Biochemist: The target is a DUF427 domain-containing protein: MPIARATIDDIVLAESPTWETVEGNVYFPPTAIQDKSLFVPTDLSTYCPWKGDAAYYSVVIGEKTIPNAAWYYPKPYDAASNIKDHVAFYTNKVNVSVEE

The starting nanobody, numbered sequentially along its chain, is: QVQLVESGGGLVQAGGSLRLSCAASGSISRFDYMGWYRQAPGKQRELVAAIFRSGSTVYADSVKGRFTISRGNAKNTVYLQMNSLSVEDTAVYYCAAFNRVFDRSTDVFIWKGYWGQGTQVTVSS

Here is the predicted structure of the unmutated complex.
Amino acid sequence: MPIARATIDDIVLAESPTWETVEGNVYFPPTAIQDKSLFVPTDLSTYCPWKGDAAYYSVVIGEKTIPNAAWYYPKPYDAASNIKDHVAFYTNKVNVSVEE
Amino acid sequence: QVQLVESGGGLVQAGGSLRLSCAASGSISRFDYMGWYRQAPGKQRELVAAIFRSGSTVYADSVKGRFTISRGNAKNTVYLQMNSLSVEDTAVYYCAAFNRVFDRSTDVFIWKGYWGQGTQVTVSS
């Protein structure tokens, strides 16, 4: 059974056998987040014309902060309702893989 | 400098049809995304329909089966065919075009958008 996983330095940020794929990004359901204390909300908001407003998390591991490493859509447009509150990661900042 | 000009709005009876046009000052093939939005008084602007560079489309649930977005690349124009109109469709309709760009100040991708001035659609009962 395939499992999607997001990691930094072998720390598992998210892990799930179910996920959505949109525009090549893996979107983890909110229940897949392993340790919510590592995710710090930021002030950044960006507008996607078909998904709506994205909100962001920085990821904090020990003294290391990876700014705006993850995003989610709290109030997506209808076309993106399948990823409401799902968390996606920038793959240049976070390792994201699907393992068999 | 990108300019988008909407036309085709007006007053129509419920059950009727309108076709909106959005003419761009340059080639529309350079945009990653073009779409129609609407805003009724006292409400937030909402996505109605959009077309991606690939030709893929998205629609709001409230307009599926009634509205069709299309483009005429030779005319640098995006169209919205609106059928079976109801009073709930009354709004100012805006054309918009977007490119995805990397924003160095925030280290994330953003959508840089260009908006038309809007065209009024009024559906009478």

Structural biologist: Every structure and outcome here reflects a computed view of the interface, not a laboratory measurement.

Biochemist: Does the nanobody mutant p.Phe52Trp/p.Phe109Asn gain or lose affinity relative to the start?

Structural biologist: Neither, by prediction, so the start remains the running best. CDR2 gets a larger ring and CDR3 trades a ring for an amide, but neither design can be placed reliably on the target.

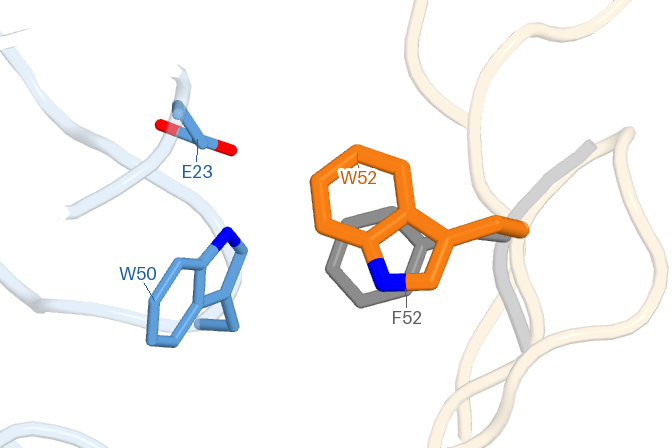
The binder's p.Phe52Trp is shown with the old side chain gray, the new one orange, and target Glu23 and Trp50 blue. Each close-up shows one of several predicted models, with close polar atoms joined by dashes; the discussion ignores those that don't recur across predictions.

Biochemist: True or false: with p.Val108Thr, the binder no longer binds as well as the running best.

Structural biologist: False; predicted binding is about the same. This CDR3 substitution swaps a methyl for a hydroxyl, and the binding geometry stays uncertain.

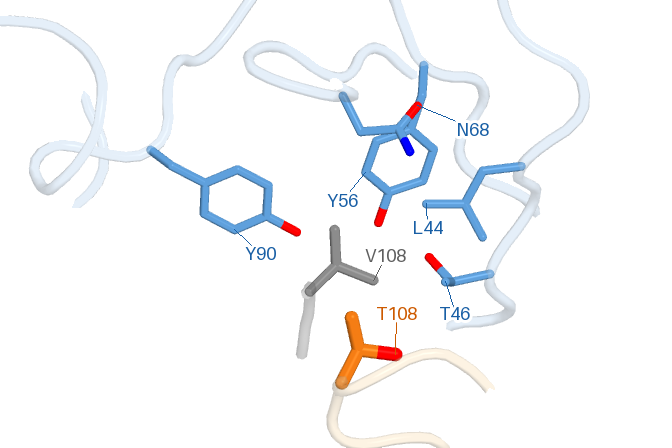
The p.Val108Thr site is shown with target Leu44, Tyr56 and Tyr90.

Biochemist: Does p.Tyr33Phe/p.Trp111Ile disrupt association with the target?

Structural biologist: No, modelled association is essentially unaffected. CDR1 loses a hydroxyl and CDR3 a large ring, with no trustworthy contacts to compare.

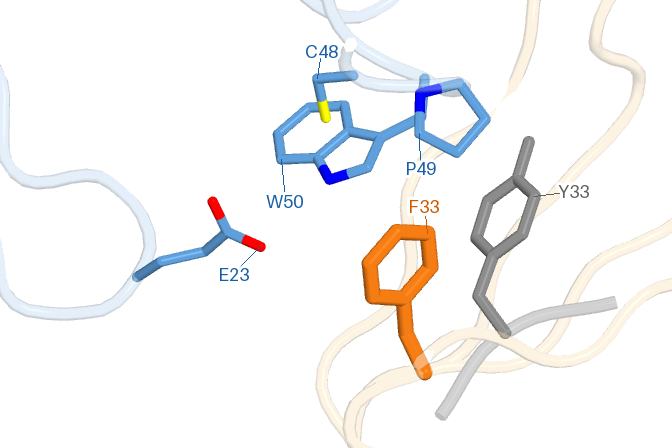
The p.Tyr33Phe site is shown with target Glu23, Pro49 and Trp50.

Biochemist: Would you keep p.Phe52Thr or drop it?

Structural biologist: Either way; predicted binding hardly shifts, so the start stays. A small polar side chain in CDR2 leaves the placement as unsettled as the ring does.

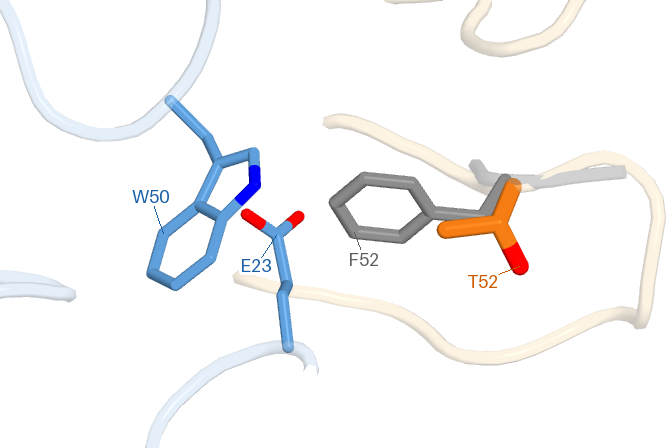
The p.Phe52Thr site is shown with target Glu23 and Trp50.

Biochemist: Where does p.Asp107Glu/p.Phe109Ile stand relative to the running best?

Structural biologist: About level in predicted binding. A longer acid and a branched aliphatic residue in CDR3 still give no dependable arrangement.

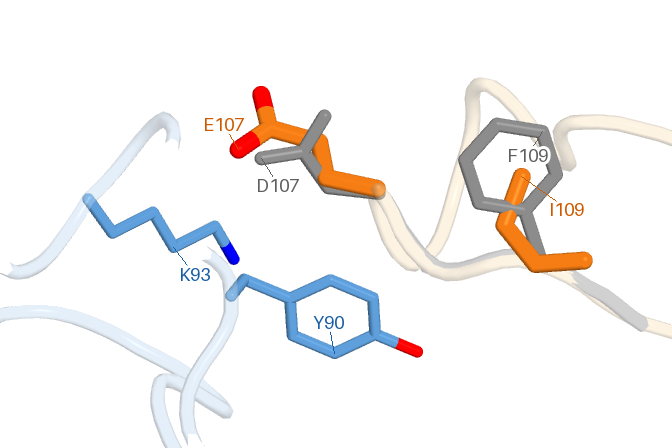
The p.Asp107Glu/p.Phe109Ile sites are shown with target Tyr90 and Lys93.

Biochemist: Does p.Phe98Trp/p.Phe109Val gain or lose affinity?

Structural biologist: Neither is predicted. One CDR3 side chain grows and another shrinks, without settling the complex. Ties between such uncertain structures say little about what a formed interface tolerates.

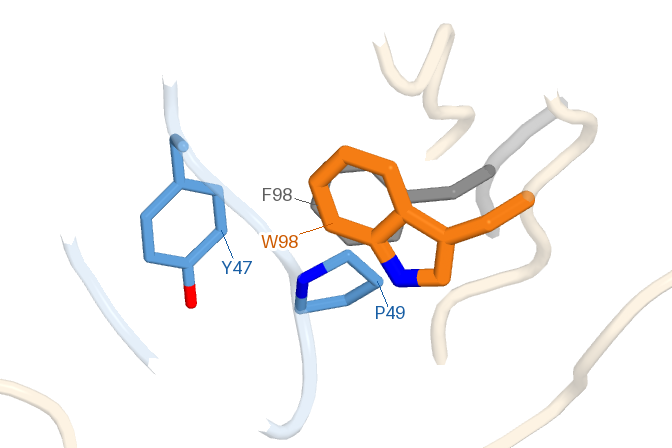
The p.Phe98Trp site is shown with target Tyr47 and Pro49.

Biochemist: True or false: p.Thr106Leu binds less well than the running best.

Structural biologist: False; it is predicted to bind better and becomes the running best. The binder now takes a definite position, with Leu106 in CDR3 against target Leu44. Leucine is longer and less polar than threonine, which probably suits that hydrophobic neighbour.

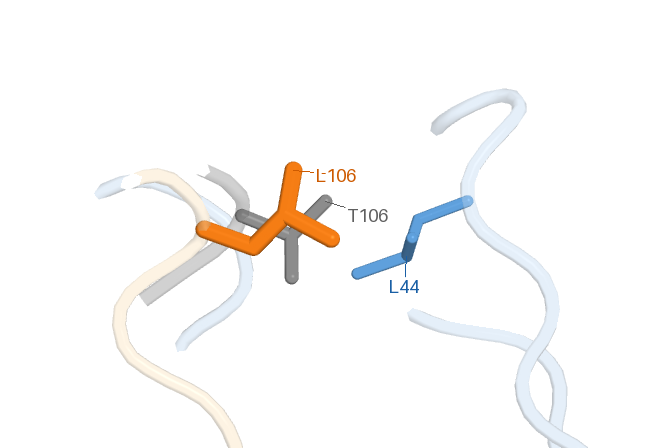
The p.Thr106Leu site is shown with target Leu44.

Biochemist: Does p.Phe52Thr/p.Phe109Ile disrupt association?

Structural biologist: Yes, modelled association weakens, and the pair is dropped. Binder Phe52 rests on target Trp50, whereas threonine finds no lasting partner. Binder Tyr33 also loses its hydrogen bond to the backbone of target Pro49. Position 109 keeps its backbone hydrogen bond to target Tyr90, so I suspect position 52, though the pair doesn't isolate it.

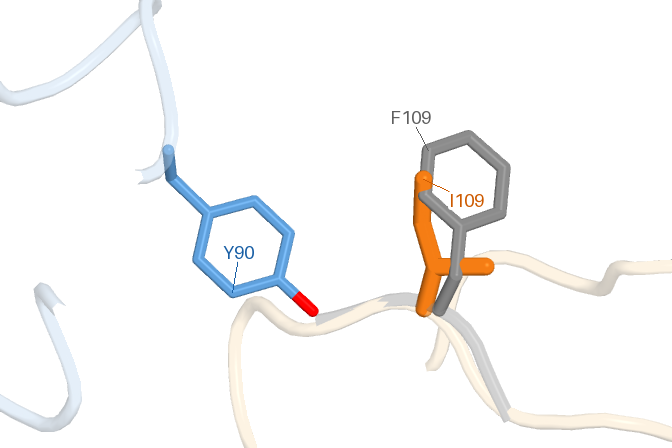
The p.Phe109Ile site is shown with target Tyr90.

Biochemist: Would you keep p.Trp111Leu or drop it?

Structural biologist: Drop it; predicted binding suffers badly. Binder Trp111 lies against target Cys48 and Pro49, and with leucine the whole placement becomes uncertain again. The broad ring seems to provide support that leucine cannot.

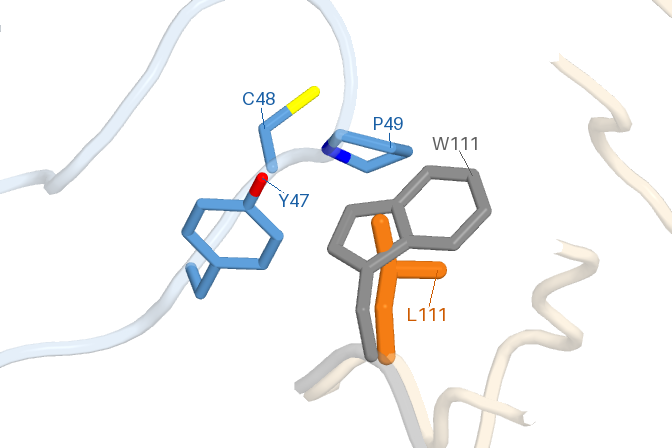
The p.Trp111Leu site is shown with target Tyr47, Cys48 and Pro49.

Biochemist: Where does p.Trp111Tyr stand?

Structural biologist: Ahead in predicted binding, making it the running best. Tyrosine keeps the contacts with target Cys48 and Pro49 and adds Tyr47. Meanwhile, binder Tyr33 switches its hydrogen bond from the target's Pro49 backbone to Glu23. A smaller ring may fit better while still offering a flat face.

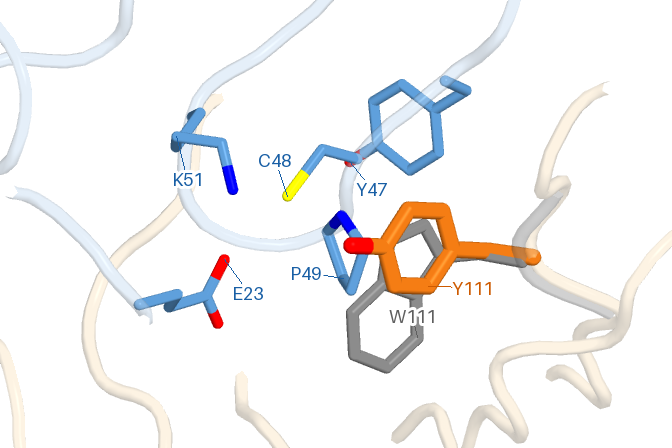
The p.Trp111Tyr site is shown with target Glu23, Tyr47, Cys48 and Pro49.

Biochemist: Does p.Tyr33Gln/p.Phe109Pro gain or lose affinity?

Structural biologist: It gains predicted affinity, and both substitutions carry forward. Binder Gln33 still meets target Pro49 and Trp50, without the hydrogen bond to Glu23. Binder Pro109 stays against target Tyr90, without the backbone hydrogen bond. Binder Val108 and Tyr111 also part from target Tyr56 and Tyr47, respectively. These losses don't explain the gain; proline may stiffen CDR3 helpfully, but that is conjecture.

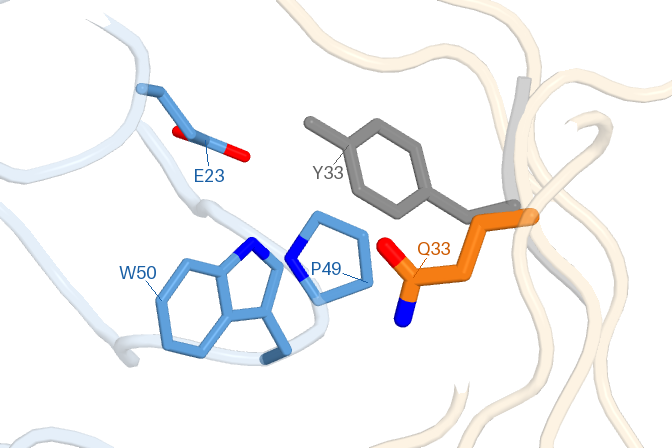
The p.Tyr33Gln site is shown with target Glu23, Pro49 and Trp50.

Biochemist: True or false: p.Gln33Ile/p.Asp107Gly weakens binding.

Structural biologist: False; computed binding improves, giving a new running best. Binder Ile33 keeps target Pro49 but leaves Trp50, while glycine removes the salt bridge from binder Asp107 to target Lys93. Again the contacts don't account for the result, although nonpolar isoleucine might suit the proline ring better than an amide does.

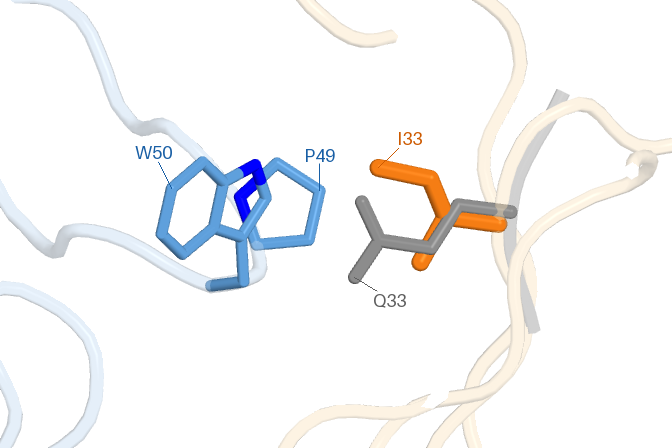
The p.Gln33Ile site is shown with target Pro49 and Trp50.

Biochemist: Does p.Tyr59Phe/p.Gly107Asp disrupt association?

Structural biologist: No, predicted association is promoted, and this becomes the running best. Restoring Asp107 restores the salt bridge to target Lys93, and the binder's framework Tyr37 gains contact with target Pro49. Either ring at CDR2 position 59 only grazes target Ala79. The charge pair is a plausible cause, but neither substitution is tested alone.

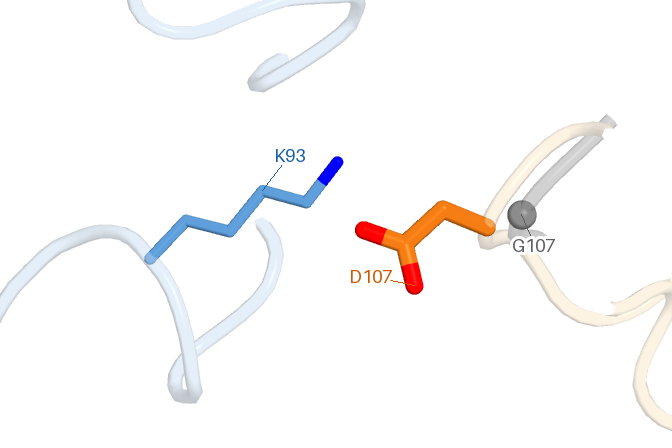
The p.Gly107Asp site is shown with target Lys93.

Biochemist: Would you keep p.Phe52Leu/p.Tyr111Phe or drop it?

Structural biologist: Either way; expected binding is about the same, so the running best stands. Binder Leu52 only brushes target Glu23 and Trp50, and binder Tyr37 loses its packing against target Pro49. Phe111 still covers target Cys48 and Pro49, suggesting that the ring matters more there than the hydroxyl.

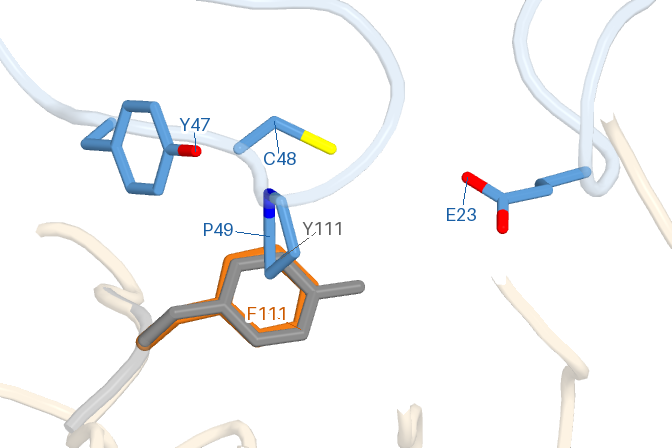
The p.Tyr111Phe site is shown with target Cys48 and Pro49.

Biochemist: Where does p.Val58Thr/p.Tyr111Val stand?

Structural biologist: Far behind in predicted binding, so it is set aside. In CDR2, Thr58 keeps target Ala79 but loses Trp50. Val111 keeps target Pro49 and trades Cys48 for Tyr47, while binder Tyr37 no longer packs against that proline. A new salt bridge from binder Arg100 to target Glu23 apparently cannot compensate. Either substitution could be responsible.

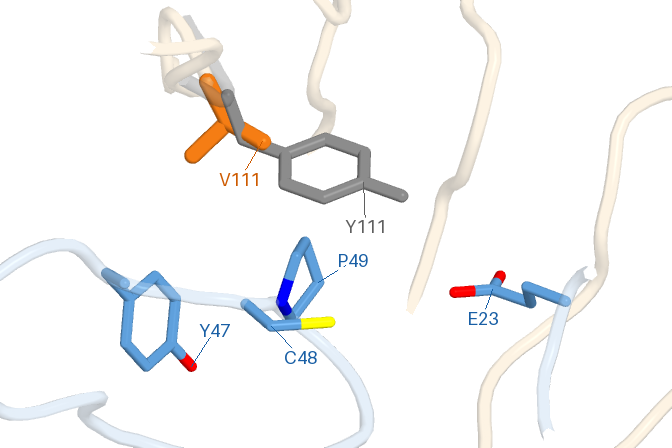
The p.Tyr111Val site is shown with target Glu23, Tyr47, Cys48 and Pro49.

Biochemist: Does p.Phe52Leu/p.Val108Phe gain or lose affinity?

Structural biologist: It loses much predicted affinity and is dropped. Binder Val108 nestles against target Leu44 and Tyr90, whereas phenylalanine meets Thr46 instead, and binder Leu52 has no stable hold on target Trp50. The Asp107 salt bridge goes, binder Pro109 leaves target Tyr90, and binder Tyr37 shifts from target Pro49 to Tyr77. Since Leu52 is tolerated alongside Phe111, I suspect that bulk at 108 displaces CDR3.

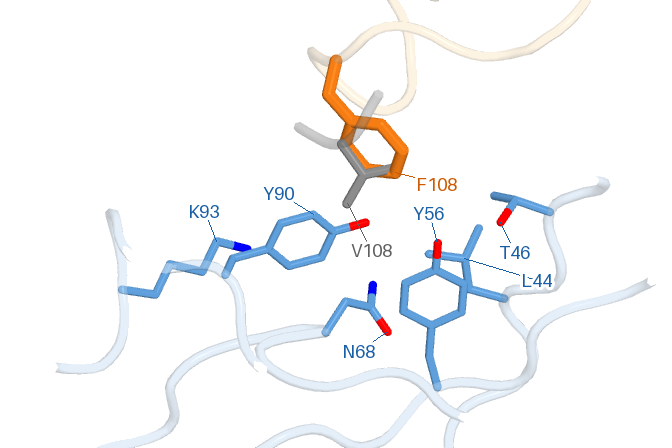
The p.Val108Phe site is shown with target Leu44, Thr46, Tyr90 and Lys93.

Biochemist: True or false: p.Ile33Tyr/p.Asp107Gly binds less well than the running best.

Structural biologist: True, far less well by prediction, so neither is kept. Binder Tyr33 retains target Pro49, adds a hydrogen bond to its backbone and reaches Trp50, while binder Tyr37 gains target Tyr77. The salt bridge to target Lys93 disappears. That may hurt, but Gly107 also occurs in an earlier improved mutant, so the contacts don't fully explain the drop.

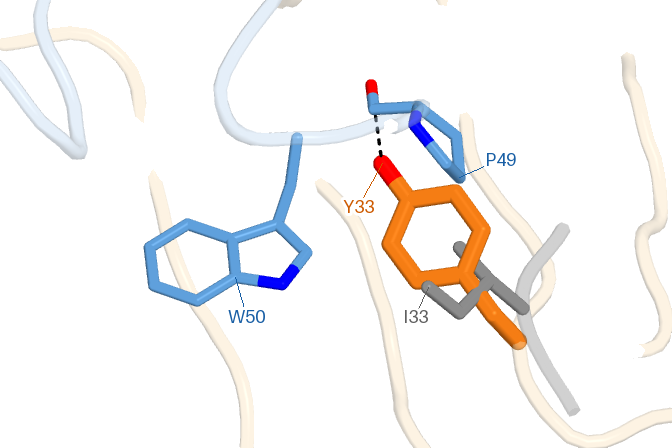
The p.Ile33Tyr site is shown with target Pro49 and Trp50.

Biochemist: Does p.Phe52Leu/p.Phe98Leu disrupt association?

Structural biologist: Yes, severely in the prediction, and the running best stays. Binder Phe98 spans target Tyr47 and Pro49, but leucine reaches only Pro49. Binder Leu52 just skims target Trp50, which binder Ile33 now contacts. Losing the ring at 98, or both rings together, probably leaves this patch poorly covered.

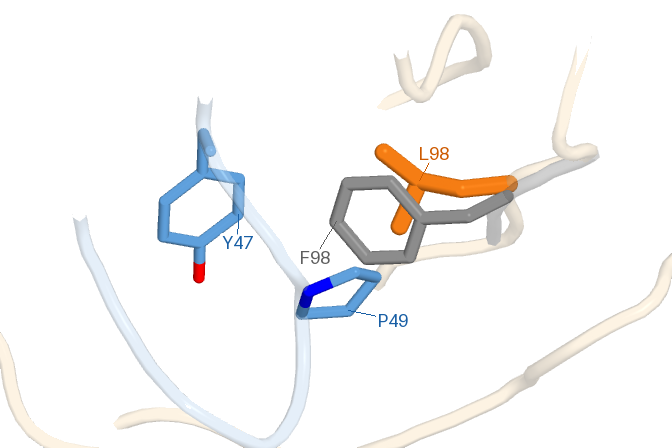
The p.Phe98Leu site is shown with target Tyr47 and Pro49.

Biochemist: Would you keep p.Tyr111Ile or drop it?

Structural biologist: Drop it; predicted binding suffers greatly. Isoleucine holds target Pro49 but loses Cys48. Together with the leucine and valine mutants, this suggests a need for a flat ring at 111. Isoleucine's earlier tie comes in a design with no settled interface to lose.

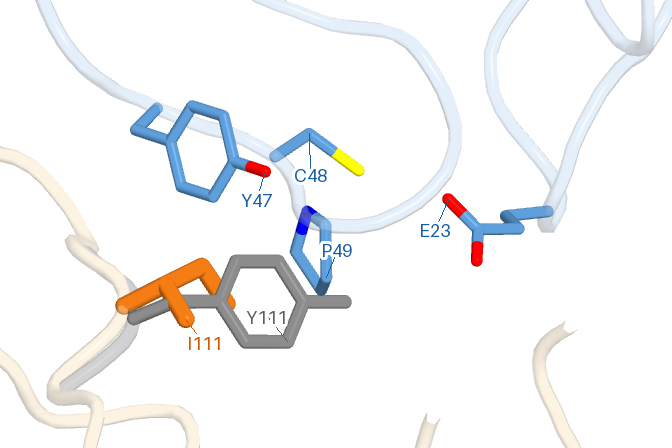
The p.Tyr111Ile site is shown with target Cys48 and Pro49.

Biochemist: Which design ranks best overall?

Structural biologist: The one carrying p.Tyr33Ile/p.Tyr59Phe/p.Thr106Leu/p.Phe109Pro/p.Trp111Tyr. It is predicted to bind far better than the start, with a confidently modelled interface. Its sequence is: QVQLVESGGGLVQAGGSLRLSCAASGSISRFDIMGWYRQAPGKQRELVAAIFRSGSTVFADSVKGRFTISRGNAKNTVYLQMNSLSVEDTAVYYCAAFNRVFDRSLDVPIYKGYWGQGTQVTVSS

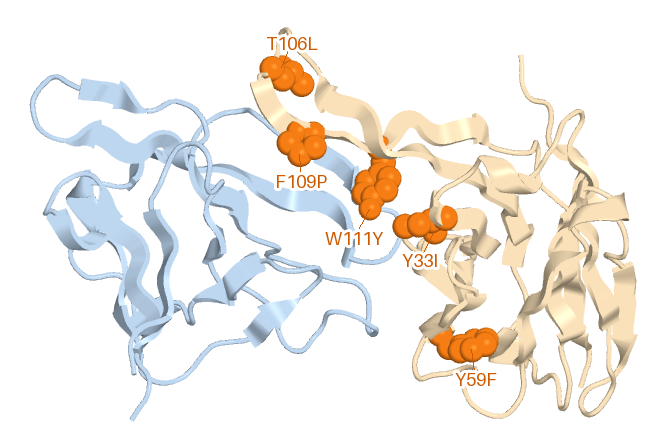
The whole final complex is shown with the target pale blue, the binder pale orange, and side chains that differ from the start as orange spheres.

Biochemist: What does this target want from a binder?

Structural biologist: The predictions favor aromatic and nonpolar cover over two patches. The first runs from target Tyr47 and Cys48 on a strand into Pro49 and Trp50 on a loop. Binder Ile33, Tyr37, Phe98 and Tyr111 surround the proline, with Tyr37 also hydrogen bonding to its backbone, while binder Leu47, Phe52 and Val58 meet the tryptophan. The clearest preference is an aromatic ring at 111, with tyrosine ahead of tryptophan.

The second patch, target Leu44 and Tyr90, takes leucine at binder position 106, valine at 108 and proline at 109, with binder Asp107 pairing with target Lys93. Of these, only leucine's benefit is isolated by a single substitution. Elsewhere, binder Asp61 makes a backbone hydrogen bond with target Asp78 despite their like charges, an arrangement no mutant probes.

The predictions argue against aliphatic residues at 111. Less certainly, because the substitutions come in pairs, they disfavor bulk at 108, threonine at 52 or 58, leucine at both 52 and 98, and tyrosine at 33 combined with glycine at 107. They appear to reward well-fitted packing more consistently than an extra hydrogen bond or salt bridge.